The target is a NIPSNAP domain-containing protein from an unclassified Streptomyces.

Target sequence, possibly a single domain: MITCHLRYEIDPRQVSAFEEYVTGWIPIVNRLGGTHHGCFLPSEGANDIAYALFSFPSLAAYESYREAIRRDAEARGLWQLSEQTGCIRRFDRTFLRPVTGVTGARATA

Starting nanobody, numbered sequentially along the chain: QVQLVESGGGLVQVGGSLRLSCVVSGSDVDLGLMGWYRQAPGKRREMVADIFLVGVAVYAGSVKGRFTISRDNAKKTSYLQMNNVKPEDTGVYYCRLRNYYDYWGQGTQVTVSS

Co-folded model of the target and the binder:
Amino acid sequence: MITCHLRYEIDPRQVSAFEEYVTGWIPIVNRLGGTHHGCFLPSEGANDIAYALFSFPSLAAYESYREAIRRDAEARGLWQLSEQTGCIRRFDRTFLRPVTGVTGARATA
Amino acid sequence: QVQLVESGGGLVQVGGSLRLSCVVSGSDVDLGLMGWYRQAPGKRREMVADIFLVGVAVYAGSVKGRFTISRDNAKKTSYLQMNNVKPEDTGVYYCRLRNYYDYWGQGTQVTVSS
């Protein structure tokens, strides 16, 4: 199991477009072999930092997901939304090993 | 209960125009991505156009420049303006609403005659 952490630097004037973008990825991740853990918009503090978190069984499963999204029409639509609005200025992707068995591990999906 | 009802389908001559409408009914429906999909006989259902809540529209390459998607959020309605139609545009057109749920209409037939 591997977890992808996404940290976004967004345009604070485009939070509504970013919200559509980041939430639109939830069903795509879930149908392409992942488990989406949620999206987090700016609240208190910085007005331009957002996060998303999702997991795959392995890096090989993540690589297959990356291949699939290149051909995916819904993913292409989200890319076009981002390009046309400029809602994402920069992002960092980090791959993490989840801690399991501490809270009672459960099957994802 | 949420329902999507398409209207405006029918017979249209090659090079002609047709306007499809889709009304979302139901109380307290969260609007989101609205779209139009089509299915020709013997083919898979394909995306035609999507319009995001913020108003950004995206199109399939085969319809870009000929079709225009729009929405009226106050009326919970999406529209597909089909111009310069071709025989390849023949099929059943389905409207779609995606929020946290995925809703589809029953479809409306569009037939392009030569």
């Amino acid at each position: 199991m591997i977890t992808c952490h996404l940290r976004y630097e967004i345009d604070p004037r485009q939070v509504s477009a970013f919200e559509e973008y980041v939430t639109g990825w939830i069903p795509i991740v879930n149908r392409l072999g992942g488990t989406h853990h949620g999206c987090f918009l700016p609240s208190e503090g910085a007005n331009d930092i957002a996060y998303a978190l999702f997991s795959f069984p392995s890096l090989a499963a993540y690589e297959s997901y990356r291949e699939a999204i290149r051909r995916d029409a819904e993913a292409r639509g989200l890319w076009q939304l981002s390009e046309q609005t400029g809602c994402i200025r920069r992002f960092d992707r980090t791959f993490l090993r989840p801690v399991t068995g501490v809270t009672g591990a459960r099957a994802t999906a | 209960q949420v329902q999507l009802v398409e209207s405006g389908g029918g017979l249209v001559q090659v090079g002609g125009s047709l306007r499809l409408s889709c009304v979302v009914s139901g109380s307290d429906v969260d609007l989101g991505l609205m779209g139009w999909y089509r299915q020709a006989p013997g083919k898979r259902r394909e995306m035609v156009a999507d319009i995001f809540l913020v108003g950004v529209a995206v199109y399939a390459g085969s319809v870009k420049g000929r079709f225009t998607i729009s929405r009226d959020n106050a009326k919970k309605t999406s529209y597909l303006q089909m111009n310069n139609v071709k025989p390849e545009d023949t099929g059943v057109y389905y409207c779609r609403l995606r929020n946290y749920y995925d809703y589809w209409g029953q479809g409306t037939q569009v037939t392009v005659s030569s």

Nothing here has been measured: every structure and every effect on binding is computed.

Problem: What does p.Leu33Ile + p.Arg98Ser do to the starting design? Leu33 in CDR1 grazes the target's Glu20, while Arg98 in CDR3 forms a salt bridge with its Glu74.

Solution: The variant is predicted to bind much more weakly. Ile33 still grazes Glu20, but short, neutral Ser98 finds no lasting contact. The missing charge pair is the likelier cause, and the starting design remains the current lead.

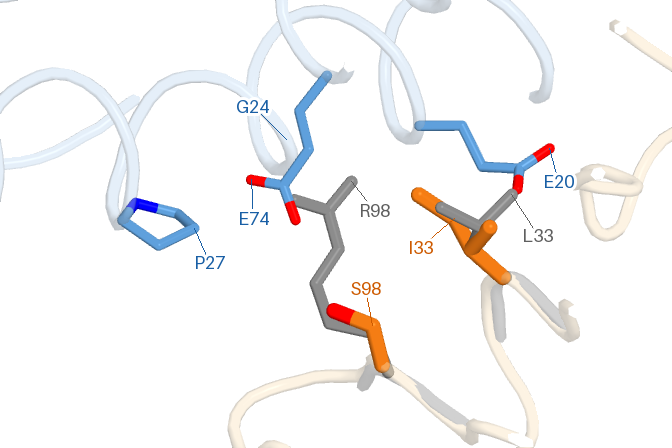
Changes p.Leu33Ile + p.Arg98Ser with target Glu20 and Glu74, showing old side chains in gray, new ones in orange and target residues in blue. The close-ups each come from a single predicted structure, whose polar contacts are dashed; only those that persist from model to model count as bonds in the text.

Problem: How does p.Leu53Gly + p.Arg98Ile fare? Leu53 in CDR2 rests against the target's Glu20 and hydrogen-bonds to it through the backbone; Arg98 pairs with Glu74.

Solution: Much weaker binding is predicted. Gly53 keeps the backbone bond but loses the packing, and Ile98 makes no stable contact. The binder's Tyr37 gains a hydrogen bond to Glu74, apparently too little compensation.

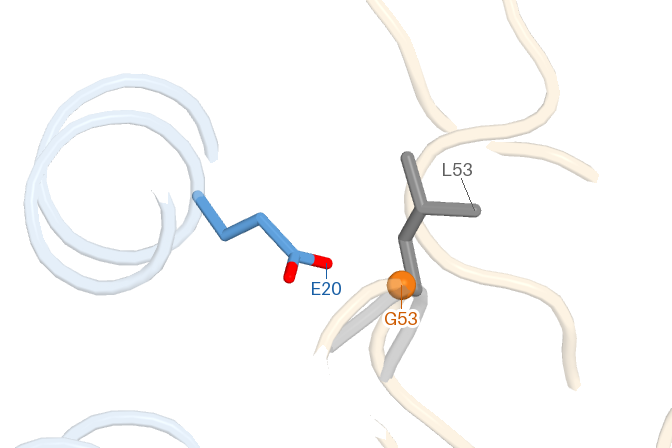
Change p.Leu53Gly beside target Glu20.

Problem: What about p.Phe52Leu + p.Leu53Met? In CDR2, Phe52 nestles against the target's Glu20, Gly77, Leu78 and Leu81, while Leu53 contacts Glu20.

Solution: This pair is predicted to bind more weakly. Met53 preserves the old contacts, but Leu52 reaches only Glu20 and Leu81. The nanobody shifts: its Val54 loses Ser16, Ala17 and a backbone bond to Glu20, while its Leu33 gains such a bond and its Val56 and Val58 pick up Thr85 and Leu81, respectively. Leucine may cover this surface less well than a flat ring.

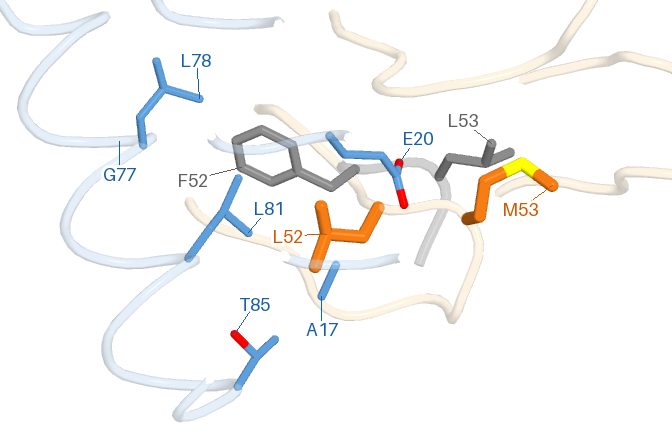
Changes p.Phe52Leu + p.Leu53Met with target Glu20, Gly77, Leu78 and Leu81.

Problem: And p.Phe52Leu + p.Val54Leu? Alongside the Phe52 ring, Val54 lies against the target's Ser16, Ala17 and Glu20, with a backbone hydrogen bond to Glu20.

Solution: The variant is expected to bind far more weakly and has no reliable placement on the target. Leu52 allowed one in the previous trial, so the longer side chain at 54 may add to the trouble.

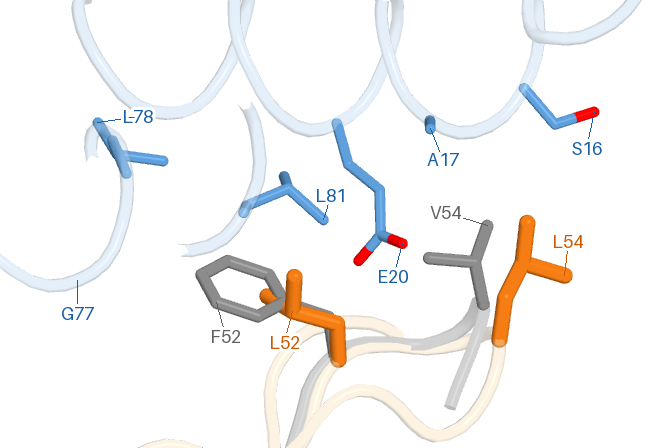
Changes p.Phe52Leu + p.Val54Leu, overlaid on the earlier pose, with target Ser16, Ala17, Glu20 and Leu81.

Problem: What follows from p.Phe52Trp + p.Ala57Leu? Phe52 spans the target's Glu20, Gly77, Leu78 and Leu81, whereas Ala57 in CDR2 only brushes Gln84.

Solution: The design is predicted to bind much more weakly. Both new residues keep the old partners. Elsewhere, the binder's Tyr100 gains the target's Ile26, and its Val58 loses Gln80. Extra bulk may disturb the fit, but the contacts do not explain so large a drop.

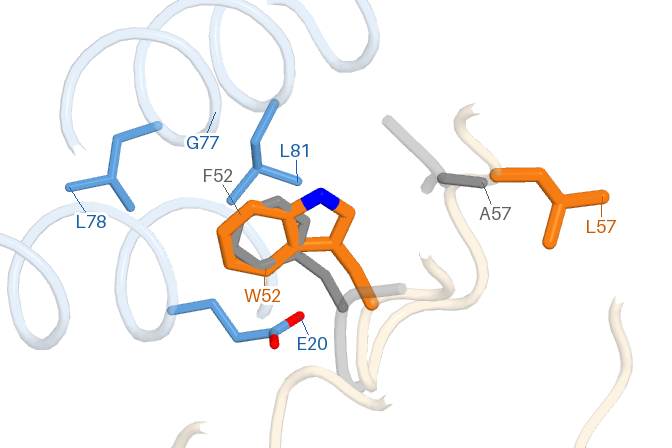
Changes p.Phe52Trp + p.Ala57Leu with target Glu20, Gly77, Leu78 and Leu81.

Problem: How does CDR2 respond to p.Leu53Tyr + p.Val54Met? Both original residues grip the target's Glu20, and Val54 also covers Ser16 and Ala17.

Solution: Predicted binding is far weaker, and no dependable pose emerges. Two larger neighbors could crowd the loop where its backbone approaches Glu20.

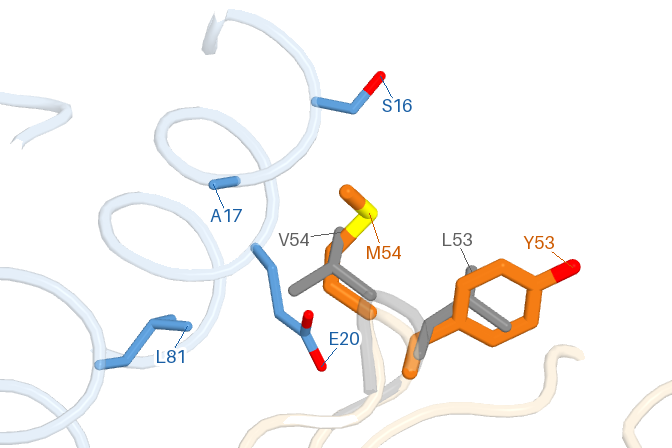
Changes p.Leu53Tyr + p.Val54Met with target Ser16, Ala17 and Glu20.

Problem: What happens with p.Leu53Tyr + p.Arg96Ser? Leu53 leans on the target's Glu20, and Arg96 in CDR3 supplies a second salt bridge to Glu74.

Solution: This trial, too, is predicted to bind much more weakly. Tyr53 retains the backbone bond without the packing, and Ser96 has no steady partner. Serine lacks arginine's reach and charge, which probably contributes.

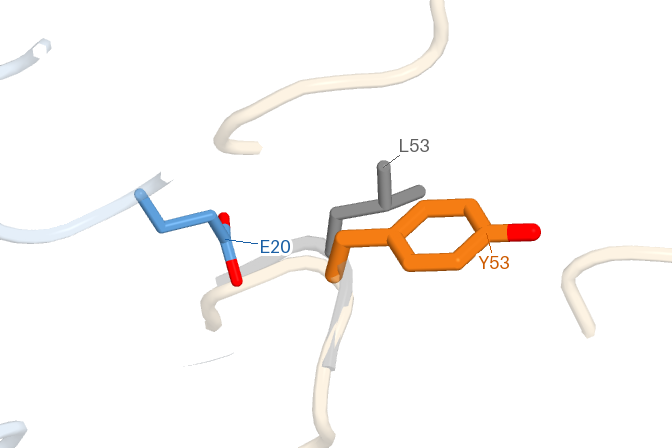
Change p.Leu53Tyr next to target Glu20.

Problem: Where does p.Phe52Ser + p.Arg96Tyr take the design? Phe52 sits against the target's Glu20, Gly77, Leu78 and Leu81, and Arg96 pairs with Glu74.

Solution: It is expected to bind far more weakly, with no trustworthy binding position. Giving up both a hydrophobic ring and a positive charge plausibly leaves too little to anchor the nanobody.

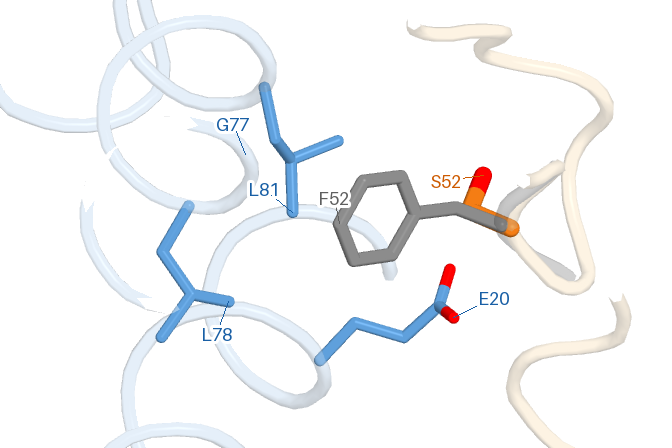
Change p.Phe52Ser, superimposed on the earlier pose, with target Glu20, Gly77, Leu78 and Leu81.

Problem: What is the effect of p.Phe52Tyr + p.Val54Ile? Phe52 and Val54 share the target's Glu20, with the ring also touching Gly77, Leu78 and Leu81 and the valine Ser16 and Ala17.

Solution: The pair is predicted to bind much more weakly. Yet both keep their contacts, Tyr52 adds hydrogen bonds to the backbone of Gly77 and Leu78, and Ile54 reaches Leu81. The contacts offer no explanation, though burying a hydroxyl or an extra carbon can carry a cost.

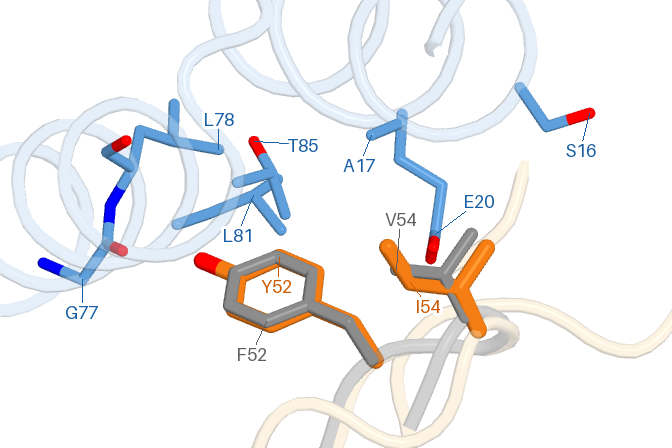
Changes p.Phe52Tyr + p.Val54Ile with target Ser16, Glu20, Gly77, Leu78 and Leu81.

Problem: What comes of p.Asp30Asn + p.Val54Tyr? Asp30 in CDR1 has no regular target contact, while Val54 meets Ser16, Ala17 and Glu20.

Solution: Far weaker binding is predicted, and the nanobody's placement becomes uncertain. Tyrosine is the stronger suspect, since leucine and methionine at 54 also accompanied an uncertain pose. Space there may be limited.

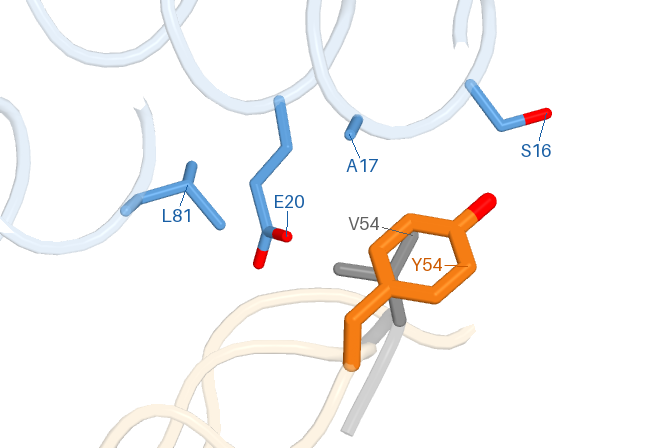
Change p.Val54Tyr with target Ser16, Ala17 and Glu20.

Problem: How about p.Leu53Tyr + p.Val58Ser? Leu53 contacts the target's Glu20, and Val58, farther along CDR2, rests on Gly77 and Gln80.

Solution: The variant is modelled as binding much more weakly. Tyr53 again keeps only the backbone bond, and Ser58 trades its packing for a hydrogen bond to Gln80. That may be a poor exchange, because water competes for such bonds.

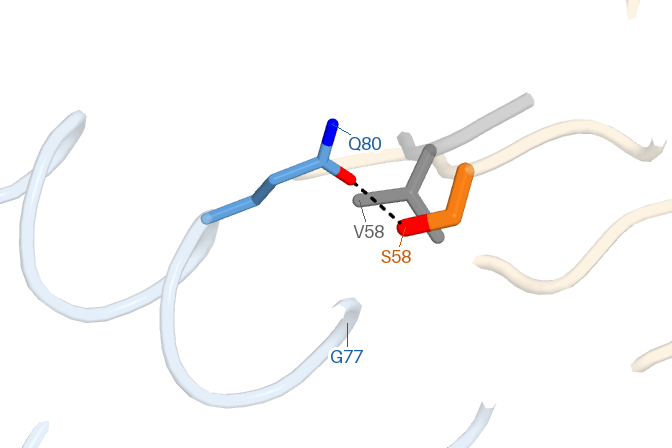
Change p.Val58Ser with target Gly77 and Gln80.

Problem: What does p.Leu53Arg + p.Val58Leu do? Here too, Leu53 starts against the target's Glu20, and Val58 against Gly77 and Gln80.

Solution: This design is predicted to bind more tightly and becomes the current lead, carrying both changes forward. Arg53 keeps the backbone bond, loses the packing and shows no salt bridge. Leu58 keeps both partners. Leucine may cover them better, or arginine may suit the negative charge near Glu20, but the trial cannot separate these ideas.

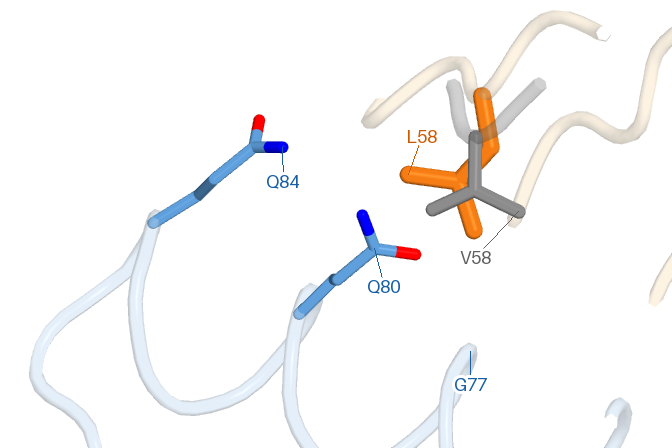
Change p.Val58Leu with target Gly77, Gln80 and Gln84.

Problem: How does the current lead take p.Phe52Thr + p.Arg96Gly? Phe52 now touches the target's Glu20, Leu78 and Leu81, and Arg96 still pairs with Glu74.

Solution: The variant is expected to bind far more weakly and cannot be placed with confidence. As before, losing ring and charge together probably removes two anchors.

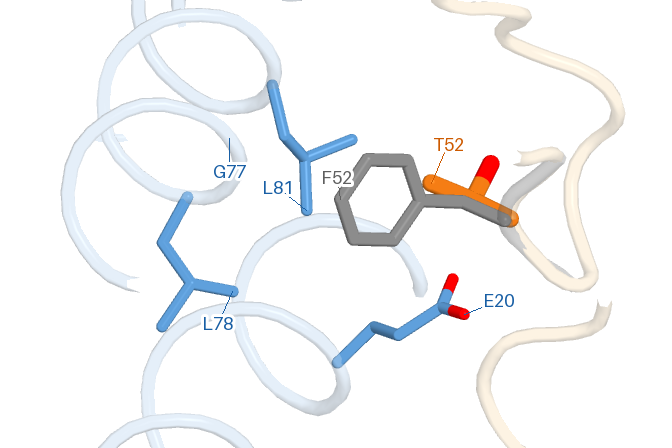
Change p.Phe52Thr, laid over the earlier pose, with target Glu20, Gly77, Leu78 and Leu81.

Problem: What about p.Val54Ile + p.Arg96Lys? Val54 covers the target's Ser16 and Ala17 and bonds to Glu20 through its backbone; Arg96 bridges to Glu74.

Solution: Predicted binding is much weaker than for the current lead. Ile54 keeps its contacts and adds Leu81, while Lys96, though positive, holds no lasting contact. The salt bridge may need arginine's reach and forked tip, although isoleucine could share the blame.

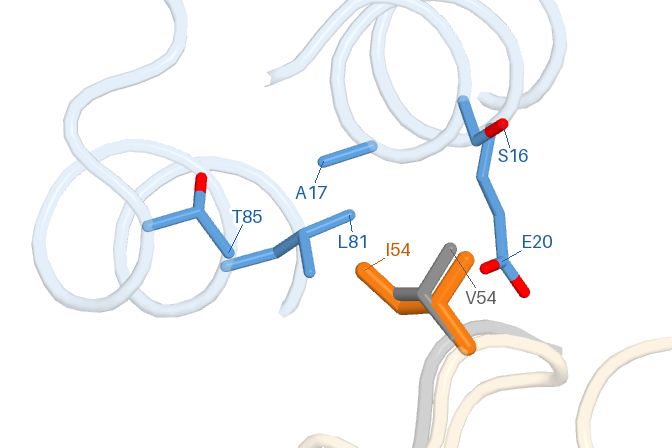
Change p.Val54Ile with target Ser16, Ala17, Glu20 and Leu81.

Problem: What results from p.Leu33Val + p.Tyr100His? Leu33 skims the target's Glu20, and in the current lead Tyr100 of CDR3 lies against Ile26.

Solution: Predicted binding is about the same, so neither change is kept. Val33 still skims Glu20, while His100 lets go of Ile26. This suggests that neither original side chain contributes much.

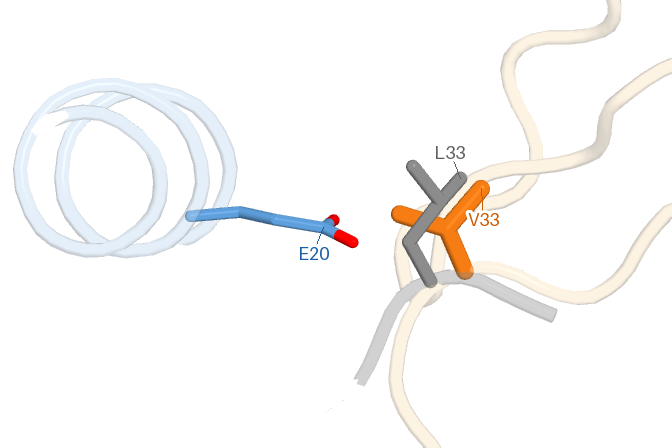
Change p.Leu33Val near target Glu20.

Problem: How does p.Gly32Asp + p.Tyr100Leu fare? Gly32 in CDR1 just brushes the target's Glu20, and Tyr100 contacts Ile26.

Solution: The pair is predicted to bind more tightly, and both changes join the current lead. Asp32 lightly touches Glu20 and Thr23, and Leu100 stays on Ile26. The binder's Arg98 now packs against the target's Pro27, though it also comes near the like-charged Arg31. A snugger hydrophobic fit for CDR3 is plausible, but neither change was tried alone.

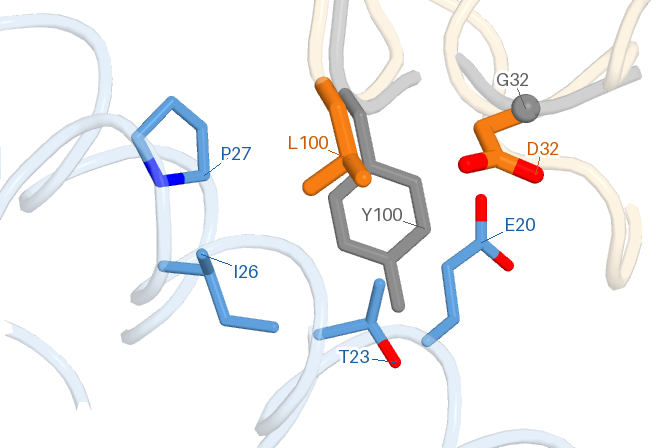
Changes p.Gly32Asp + p.Tyr100Leu with target Glu20, Thr23, Ile26 and Pro27.

The best design overall carries p.Gly32Asp + p.Leu53Arg + p.Val58Leu + p.Tyr100Leu. It has a confidently modelled interface and is predicted to bind more tightly than the starting nanobody.

Its sequence: QVQLVESGGGLVQVGGSLRLSCVVSGSDVDLDLMGWYRQAPGKRREMVADIFRVGVALYAGSVKGRFTISRDNAKKTSYLQMNNVKPEDTGVYYCRLRNLYDYWGQGTQVTVSS

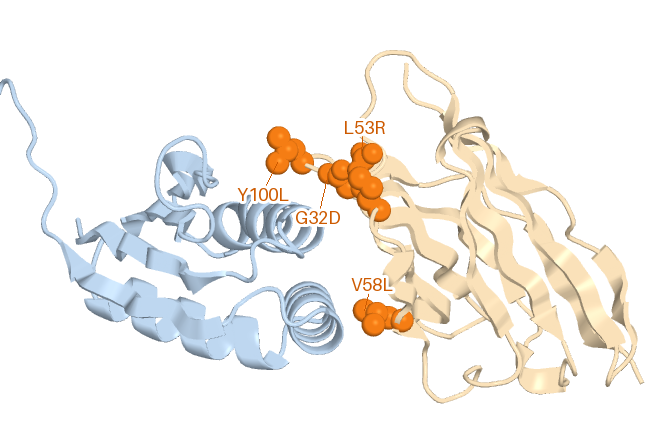
The final complex, with the target pale blue, the binder pale orange and side chains that differ from the start as orange spheres.

On this helical surface, the predictions favor a close-fitting CDR2. That means phenylalanine at binder position 52 against the target's Glu20, Gly77, Leu78 and Leu81, a compact valine at 54 against Ser16 and Ala17, and backbone hydrogen bonds from 53 and 54 to Glu20. Val56 covers the target's Leu81, and leucine at 58 lies on Gly77 and Gln80, favored in combination with arginine at 53. In CDR3, the predictions favor arginines at both 96 and 98 for the target's Glu74, and leucine at 100 against Ile26, in combination with aspartate at 32.

They argue against replacing Phe52, enlarging Val54, putting tyrosine at 53 or serine at 58, and giving up either CDR3 arginine, even for lysine at 96. Because every change came paired with another, these preferences remain inferences.